User: The target is a Cro/Cl family transcriptional regulator from Enterobacterales: MQETIQQKIISLCGSQSELARRLGKNSQTVSVWFRTQVASTEVINASRALEWQVTPHELRPDLYPNPTDGLPSQQA

The starting binder is a 115-residue nanobody: QLQLVESGGGLVQAGGSMRLSCAASRNIVYATVGWHRQAPGKQRELVAKIFFDDITYADSVKGRFTISRDNTKNTVYLQMNSLKVEDTAVYYCAAREAGSDYDYWGQGTQVTVSS

Predicted complex (target, then binder):
Amino acid sequence: MQETIQQKIISLCGSQSELARRLGKNSQTVSVWFRTQVASTEVINASRALEWQVTPHELRPDLYPNPTDGLPSQQA
Amino acid sequence: QLQLVESGGGLVQAGGSMRLSCAASRNIVYATVGWHRQAPGKQRELVAKIFFDDITYADSVKGRFTISRDNTKNTVYLQMNSLKVEDTAVYYCAAREAGSDYDYWGQGTQVTVSS
């Protein structure tokens, strides 16, 4: 995960543990994401848990190449 | 820049209903739009917010207030039913676009609930 996105997430929710709590995941799962990447099946859930202030595109630009990809109203 | 204009506020008796509107100056499809309120001497609090099907209400208004959106009019509504004197406040519309941490705010509309 890009350092700028890591910093944005921590600024928004306070900690990796808080993001894990919002998602119903253990903090170890989220810690792995910070060292690597958000799991493909959790990108939308993570973005929603961050109140869409971090988009699916920002979390996984390889999976969501356009800025609005993965937002609820939009088709690709 | 985005401009938000609230309307529909005024005086209503307790138990009554009122509908607030928040008109946006441009497309807000990718924005989380929320209603906040501030009573005299209190901190501003979230009342309700909407982003597509993702809707949140404050506990104090659940079952009484309904937020909705009409994207063809770039407008978000707050239907307030079973109004109480404690609902008296200035109601503000706020919008935050996806991927942003900046909130746009309207000027507010006064809601006064009389007993």

How does it sit on the target?

Reply: It has no reliable placement. All structures and binding outcomes here are computed from models of the complex, not measured. Numbering runs sequentially along each chain, without an antibody scheme.

User: Does Ala98Val, in the binder's CDR3 loop, leave predicted binding unchanged?

Reply: No, predicted binding goes down. Valine adds branched bulk close to the backbone, but neither version docks convincingly, so no contact explains the loss. Ala98 stays.

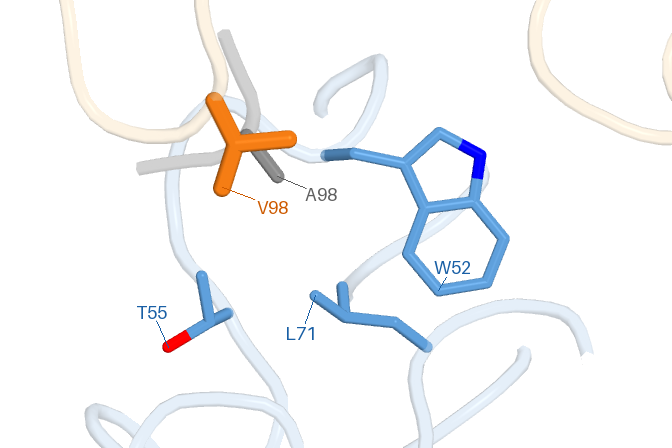
Ala98Val with target Trp52, Thr55 and Leu71, showing the old side chain in gray, the new in orange and target residues in blue. Each close-up shows one of several predicted models, with close polar atoms joined by dashes; only those that persist from model to model count as bonds in the text.

User: Does Tyr30Leu/Lys49Ile weaken or strengthen binding?

Reply: It weakens it, as modelled. CDR1 loses an aromatic ring and its hydroxyl, and CDR2 loses a positive charge. The placement remains uncertain, and neither substitution can be blamed alone. Both are dropped.

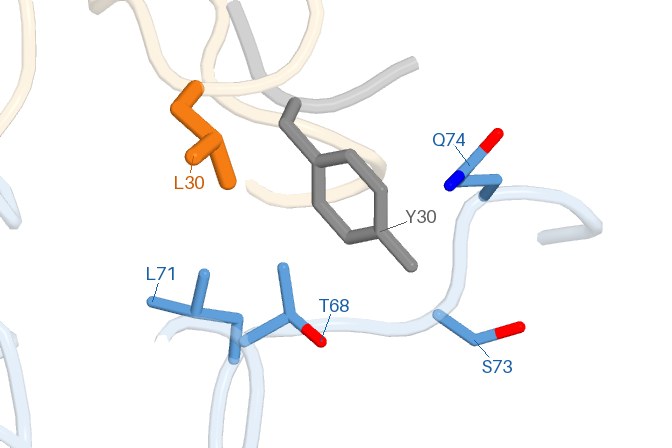
Tyr30Leu with target Thr68, Leu71, Ser73 and Gln74.

User: True or false: the Lys49Asn variant binds less tightly than the starting design.

Reply: True, it is predicted to bind less tightly. Asparagine is shorter and neutral, so lysine's reach or charge may matter, though there is no dependable pose to show a partner. Lys49 stays.

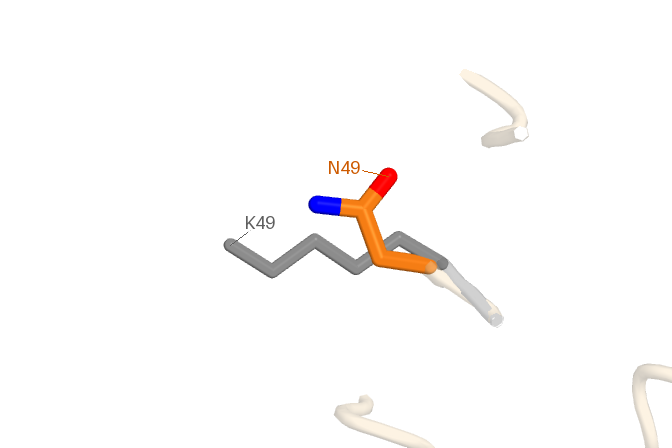
Lys49Asn, with the old binder laid onto the new pose and no target residue close enough to draw.

User: Is Val29Glu an upgrade?

Reply: No, it's a predicted downgrade. A small hydrophobic side chain in CDR1 becomes an acid, but with both complexes unsettled, the cause is unclear. The start remains the best design so far.

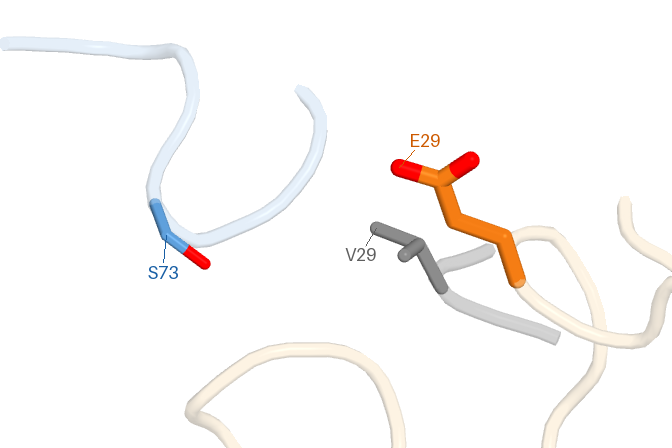
Val29Glu with target Ser73.

User: Does Asp54Glu leave binding unchanged?

Reply: No, predicted binding goes up, and the nanobody now takes a well-defined position. Glu54, in CDR2, rests against target Arg48 and Trp52, forming a salt bridge with the arginine and a hydrogen bond to the tryptophan. The charge is the same as before, so the extra methylene probably lets the carboxylate reach those partners. Glu54 is carried forward.

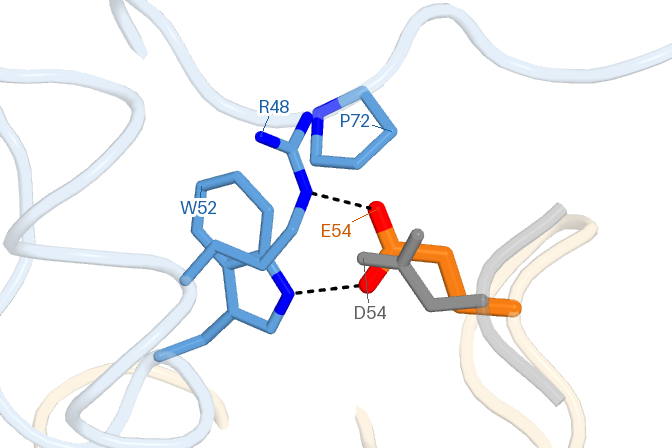
Asp54Glu with target Arg48, Trp52 and Pro72.

User: Does Phe52Gln/Gly99Gln weaken or strengthen binding?

Reply: It greatly weakens predicted binding, and the pose becomes unreliable. Binder Phe52, in CDR2, lies along target Pro72, Ser73 and Gln74. In CDR3, the backbone of Gly99 hydrogen-bonds to target Lys8 and to the backbone of target Trp52. Losing the ring could cost packing, while a side chain at 99 could obstruct that close approach. The effects can't be separated, and neither substitution is kept.

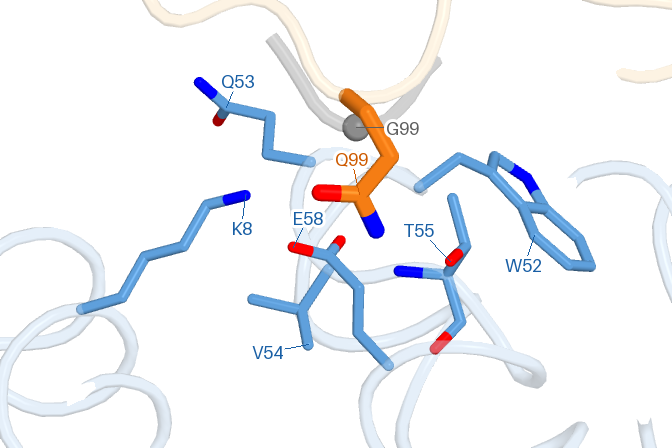
Gly99Gln laid onto the earlier design's pose, with target Lys8, Trp52, Gln53, Val54, Thr55 and Glu58.

User: True or false: Phe51His binds less tightly than the best design so far.

Reply: True, far less tightly in the prediction. Binder Phe51, in CDR2, nestles against target Trp52 and Pro72, whereas the histidine variant finds no clear placement. A smaller, more polar ring probably suits those nonpolar surfaces poorly. Phe51 stays.

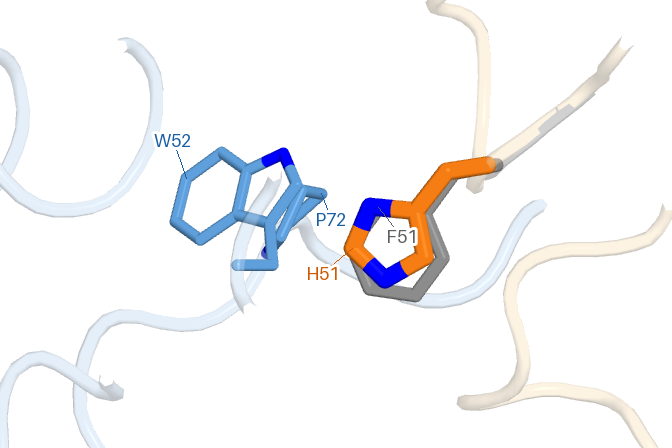
Phe51His laid onto the earlier design's pose, with target Trp52 and Pro72.

User: Is Phe52Tyr an upgrade?

Reply: No, it's a large predicted downgrade. Tyrosine adds only a hydroxyl, yet the docking becomes uncertain. The ring's fit along target Pro72 to Gln74 may leave no room or hydrogen-bonding partner for that group. Phe52 stays.

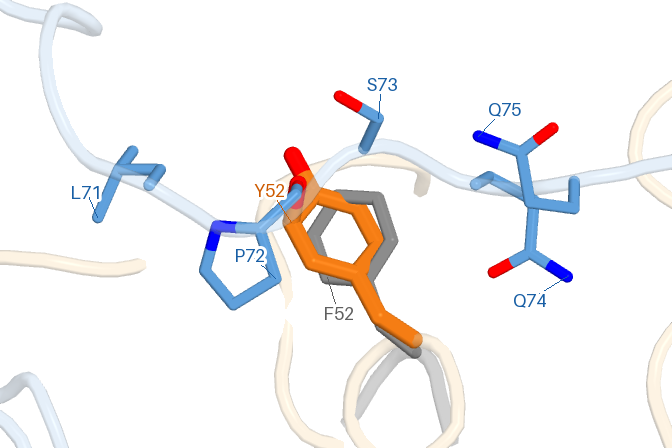
Phe52Tyr with target Leu71 through Gln75.

User: Does Phe52Leu/Asp53Leu leave binding unchanged?

Reply: No, computed binding falls sharply, and no trustworthy pose remains. Binder Asp53 has no lasting target contact, while Phe52 lines the target's Pro72 to Gln74 stretch. Leucine is hydrophobic but lacks a flat ring, which may spoil that fit, although the substitution at 53 could also contribute. Both are dropped.

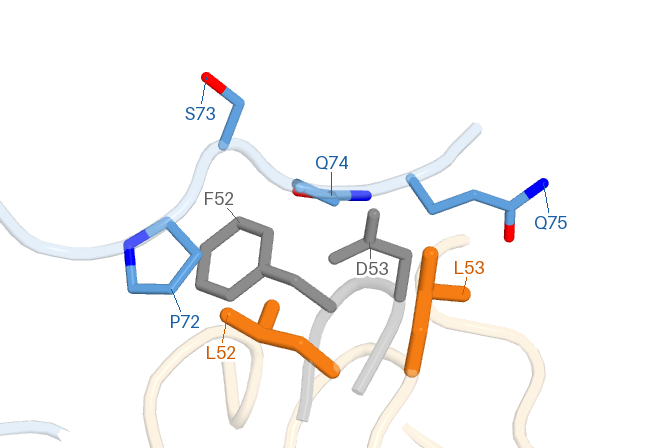
Phe52Leu/Asp53Leu with target Pro72 through Gln75.

User: Does Arg96Ser weaken or strengthen binding?

Reply: It weakens modelled binding severely. Arg96, in CDR3, forms a salt bridge with target Glu51 and leans on target Gln53. Serine has neither the charge nor the length, which plausibly explains why the variant loses its defined position. Arg96 stays.

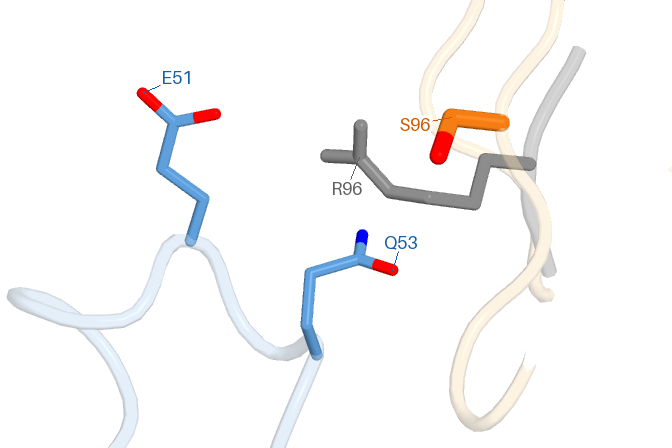
Arg96Ser with target Glu51 and Gln53.

User: True or false: Asp101Thr binds less tightly than the best design so far.

Reply: False; it is predicted to bind much more tightly. Asp101, in CDR3, only grazes target Gln53, whereas threonine settles against Leu12 on a target helix. Its methyl group probably suits leucine better than a carboxylate does. The gain comes even though binder Glu54 loses its packing against target Arg48. Thr101 joins Glu54 in the best design so far.

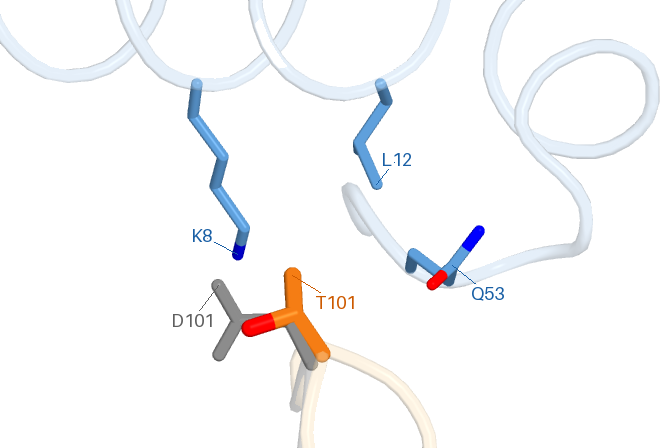
Asp101Thr with target Lys8, Leu12 and Gln53.

User: Is Val29Ala an upgrade?

Reply: No, it's a sideways move in predicted binding. Neither side chain holds a contact with the target, so trimming this one appears to cost little. Val29 stays.

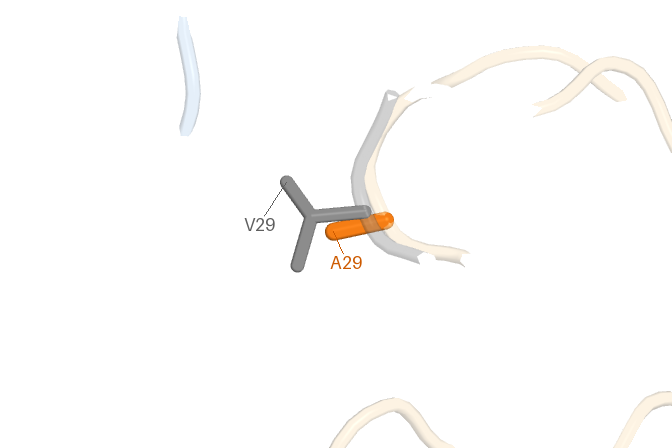
Val29Ala, with no target residue close enough to draw.

User: Does Tyr30Phe/Phe51Arg leave binding unchanged?

Reply: No, predicted binding drops steeply, and the placement becomes doubtful. Binder Tyr30 sits against target Thr68 and Leu71, and binder Phe51 against target Trp52 and Pro72. The variant removes a hydroxyl from the first patch and brings a charge to the second. Arginine is a reasonable suspect given the histidine result, but it isn't tested alone. Neither substitution is kept.

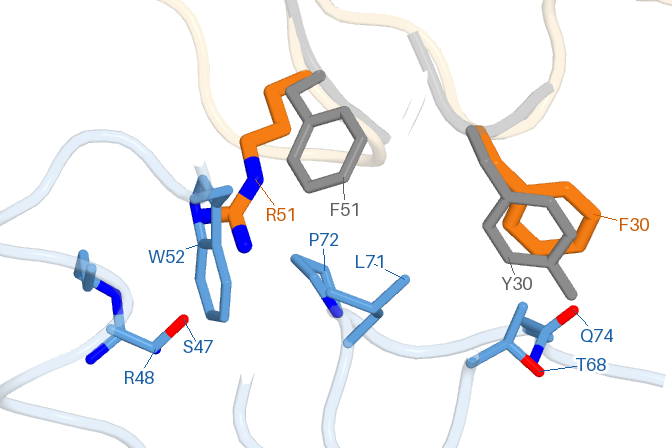
Tyr30Phe/Phe51Arg laid onto the earlier design's pose, with target residues including Trp52, Thr68, Leu71 and Pro72.

User: Does Glu97Asp/Asp103Ser weaken or strengthen binding?

Reply: It strengthens predicted binding. Neither CDR3 position touches the target consistently, before or after, so contacts don't explain it. A change in loop shape or the removal of a negative charge might help indirectly. Both substitutions are carried forward.

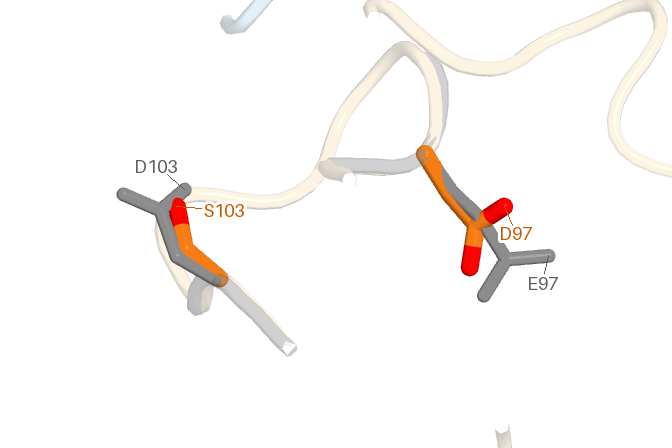
Glu97Asp/Asp103Ser, with no target residue close enough to draw.

User: True or false: Asp97Glu binds less tightly than the best design so far.

Reply: False; predicted binding is roughly equal, and neither acid engages the target steadily. Because this restores glutamate while retaining Ser103, it suggests that Asp103Ser supplies most of the pair's gain. Asp97 stays.

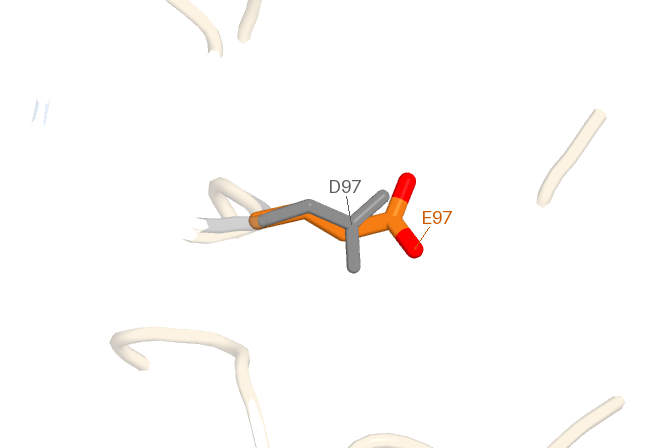
Asp97Glu, with no target residue close enough to draw.

User: Is Val29Lys an upgrade?

Reply: No, the prediction makes it a sideways move. Despite its length and charge, lysine gains no persistent target contact, and valine has none to lose. Val29 stays.

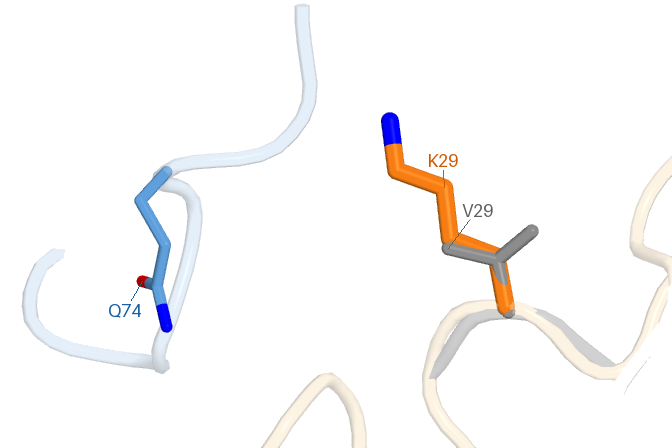
Val29Lys with target Gln74.

User: Which design ranks highest overall?

Reply: The one carrying Asp54Glu/Glu97Asp/Asp101Thr/Asp103Ser: QLQLVESGGGLVQAGGSMRLSCAASRNIVYATVGWHRQAPGKQRELVAKIFFDEITYADSVKGRFTISRDNTKNTVYLQMNSLKVEDTAVYYCAARDAGSTYSYWGQGTQVTVSS

It is predicted to bind far better than the start, with a confidently modelled interface.

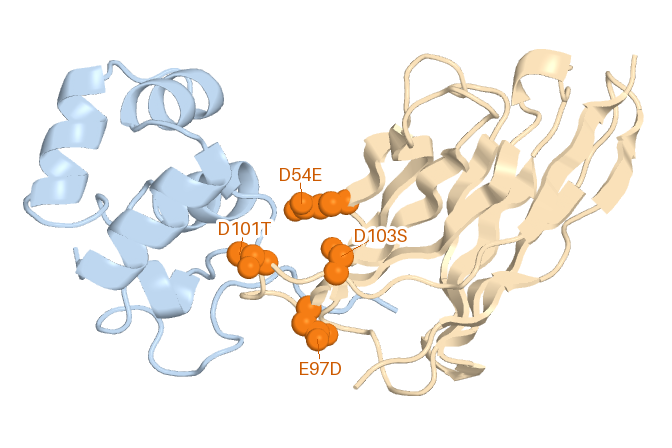
The whole final complex, with the target pale blue, the binder pale orange and side chains that differ from the start as orange spheres.

User: What does this target want from a binder?

Reply: The predictions favor aromatic rings against the target's loops. Binder Phe51 meets target Trp52 and Pro72, and binder Phe52 covers target Pro72 to Gln74. Binder Tyr30 rests on target Thr68 and Leu71 and hydrogen-bonds to Gln74.

Around those rings, they favor long, complementary charged side chains. In the final complex, binder Glu54 pairs with target Arg48 and packs against both it and Trp52, while binder Lys49 pairs with target Glu51. Binder Arg96 now hydrogen-bonds to that glutamate's backbone and still leans on target Gln53.

Elsewhere in CDR3 they favor small, uncharged residues: Ala98 against target Leu71, Gly99 for backbone hydrogen bonds to target Lys8 and Trp52, and Thr101 against target Leu12. Ser103 seems to help without a direct contact.

The models argue against shortening binder residues 49, 54 or 96, putting valine at 98, or returning aspartate to 101. Position 29 accepts alanine or lysine in the later designs, although glutamate there fares worse in the starting one. Above all, they favor leaving Phe51 and Phe52 alone: every variant that replaces either, even by adding a single hydroxyl, is predicted to bind far more weakly.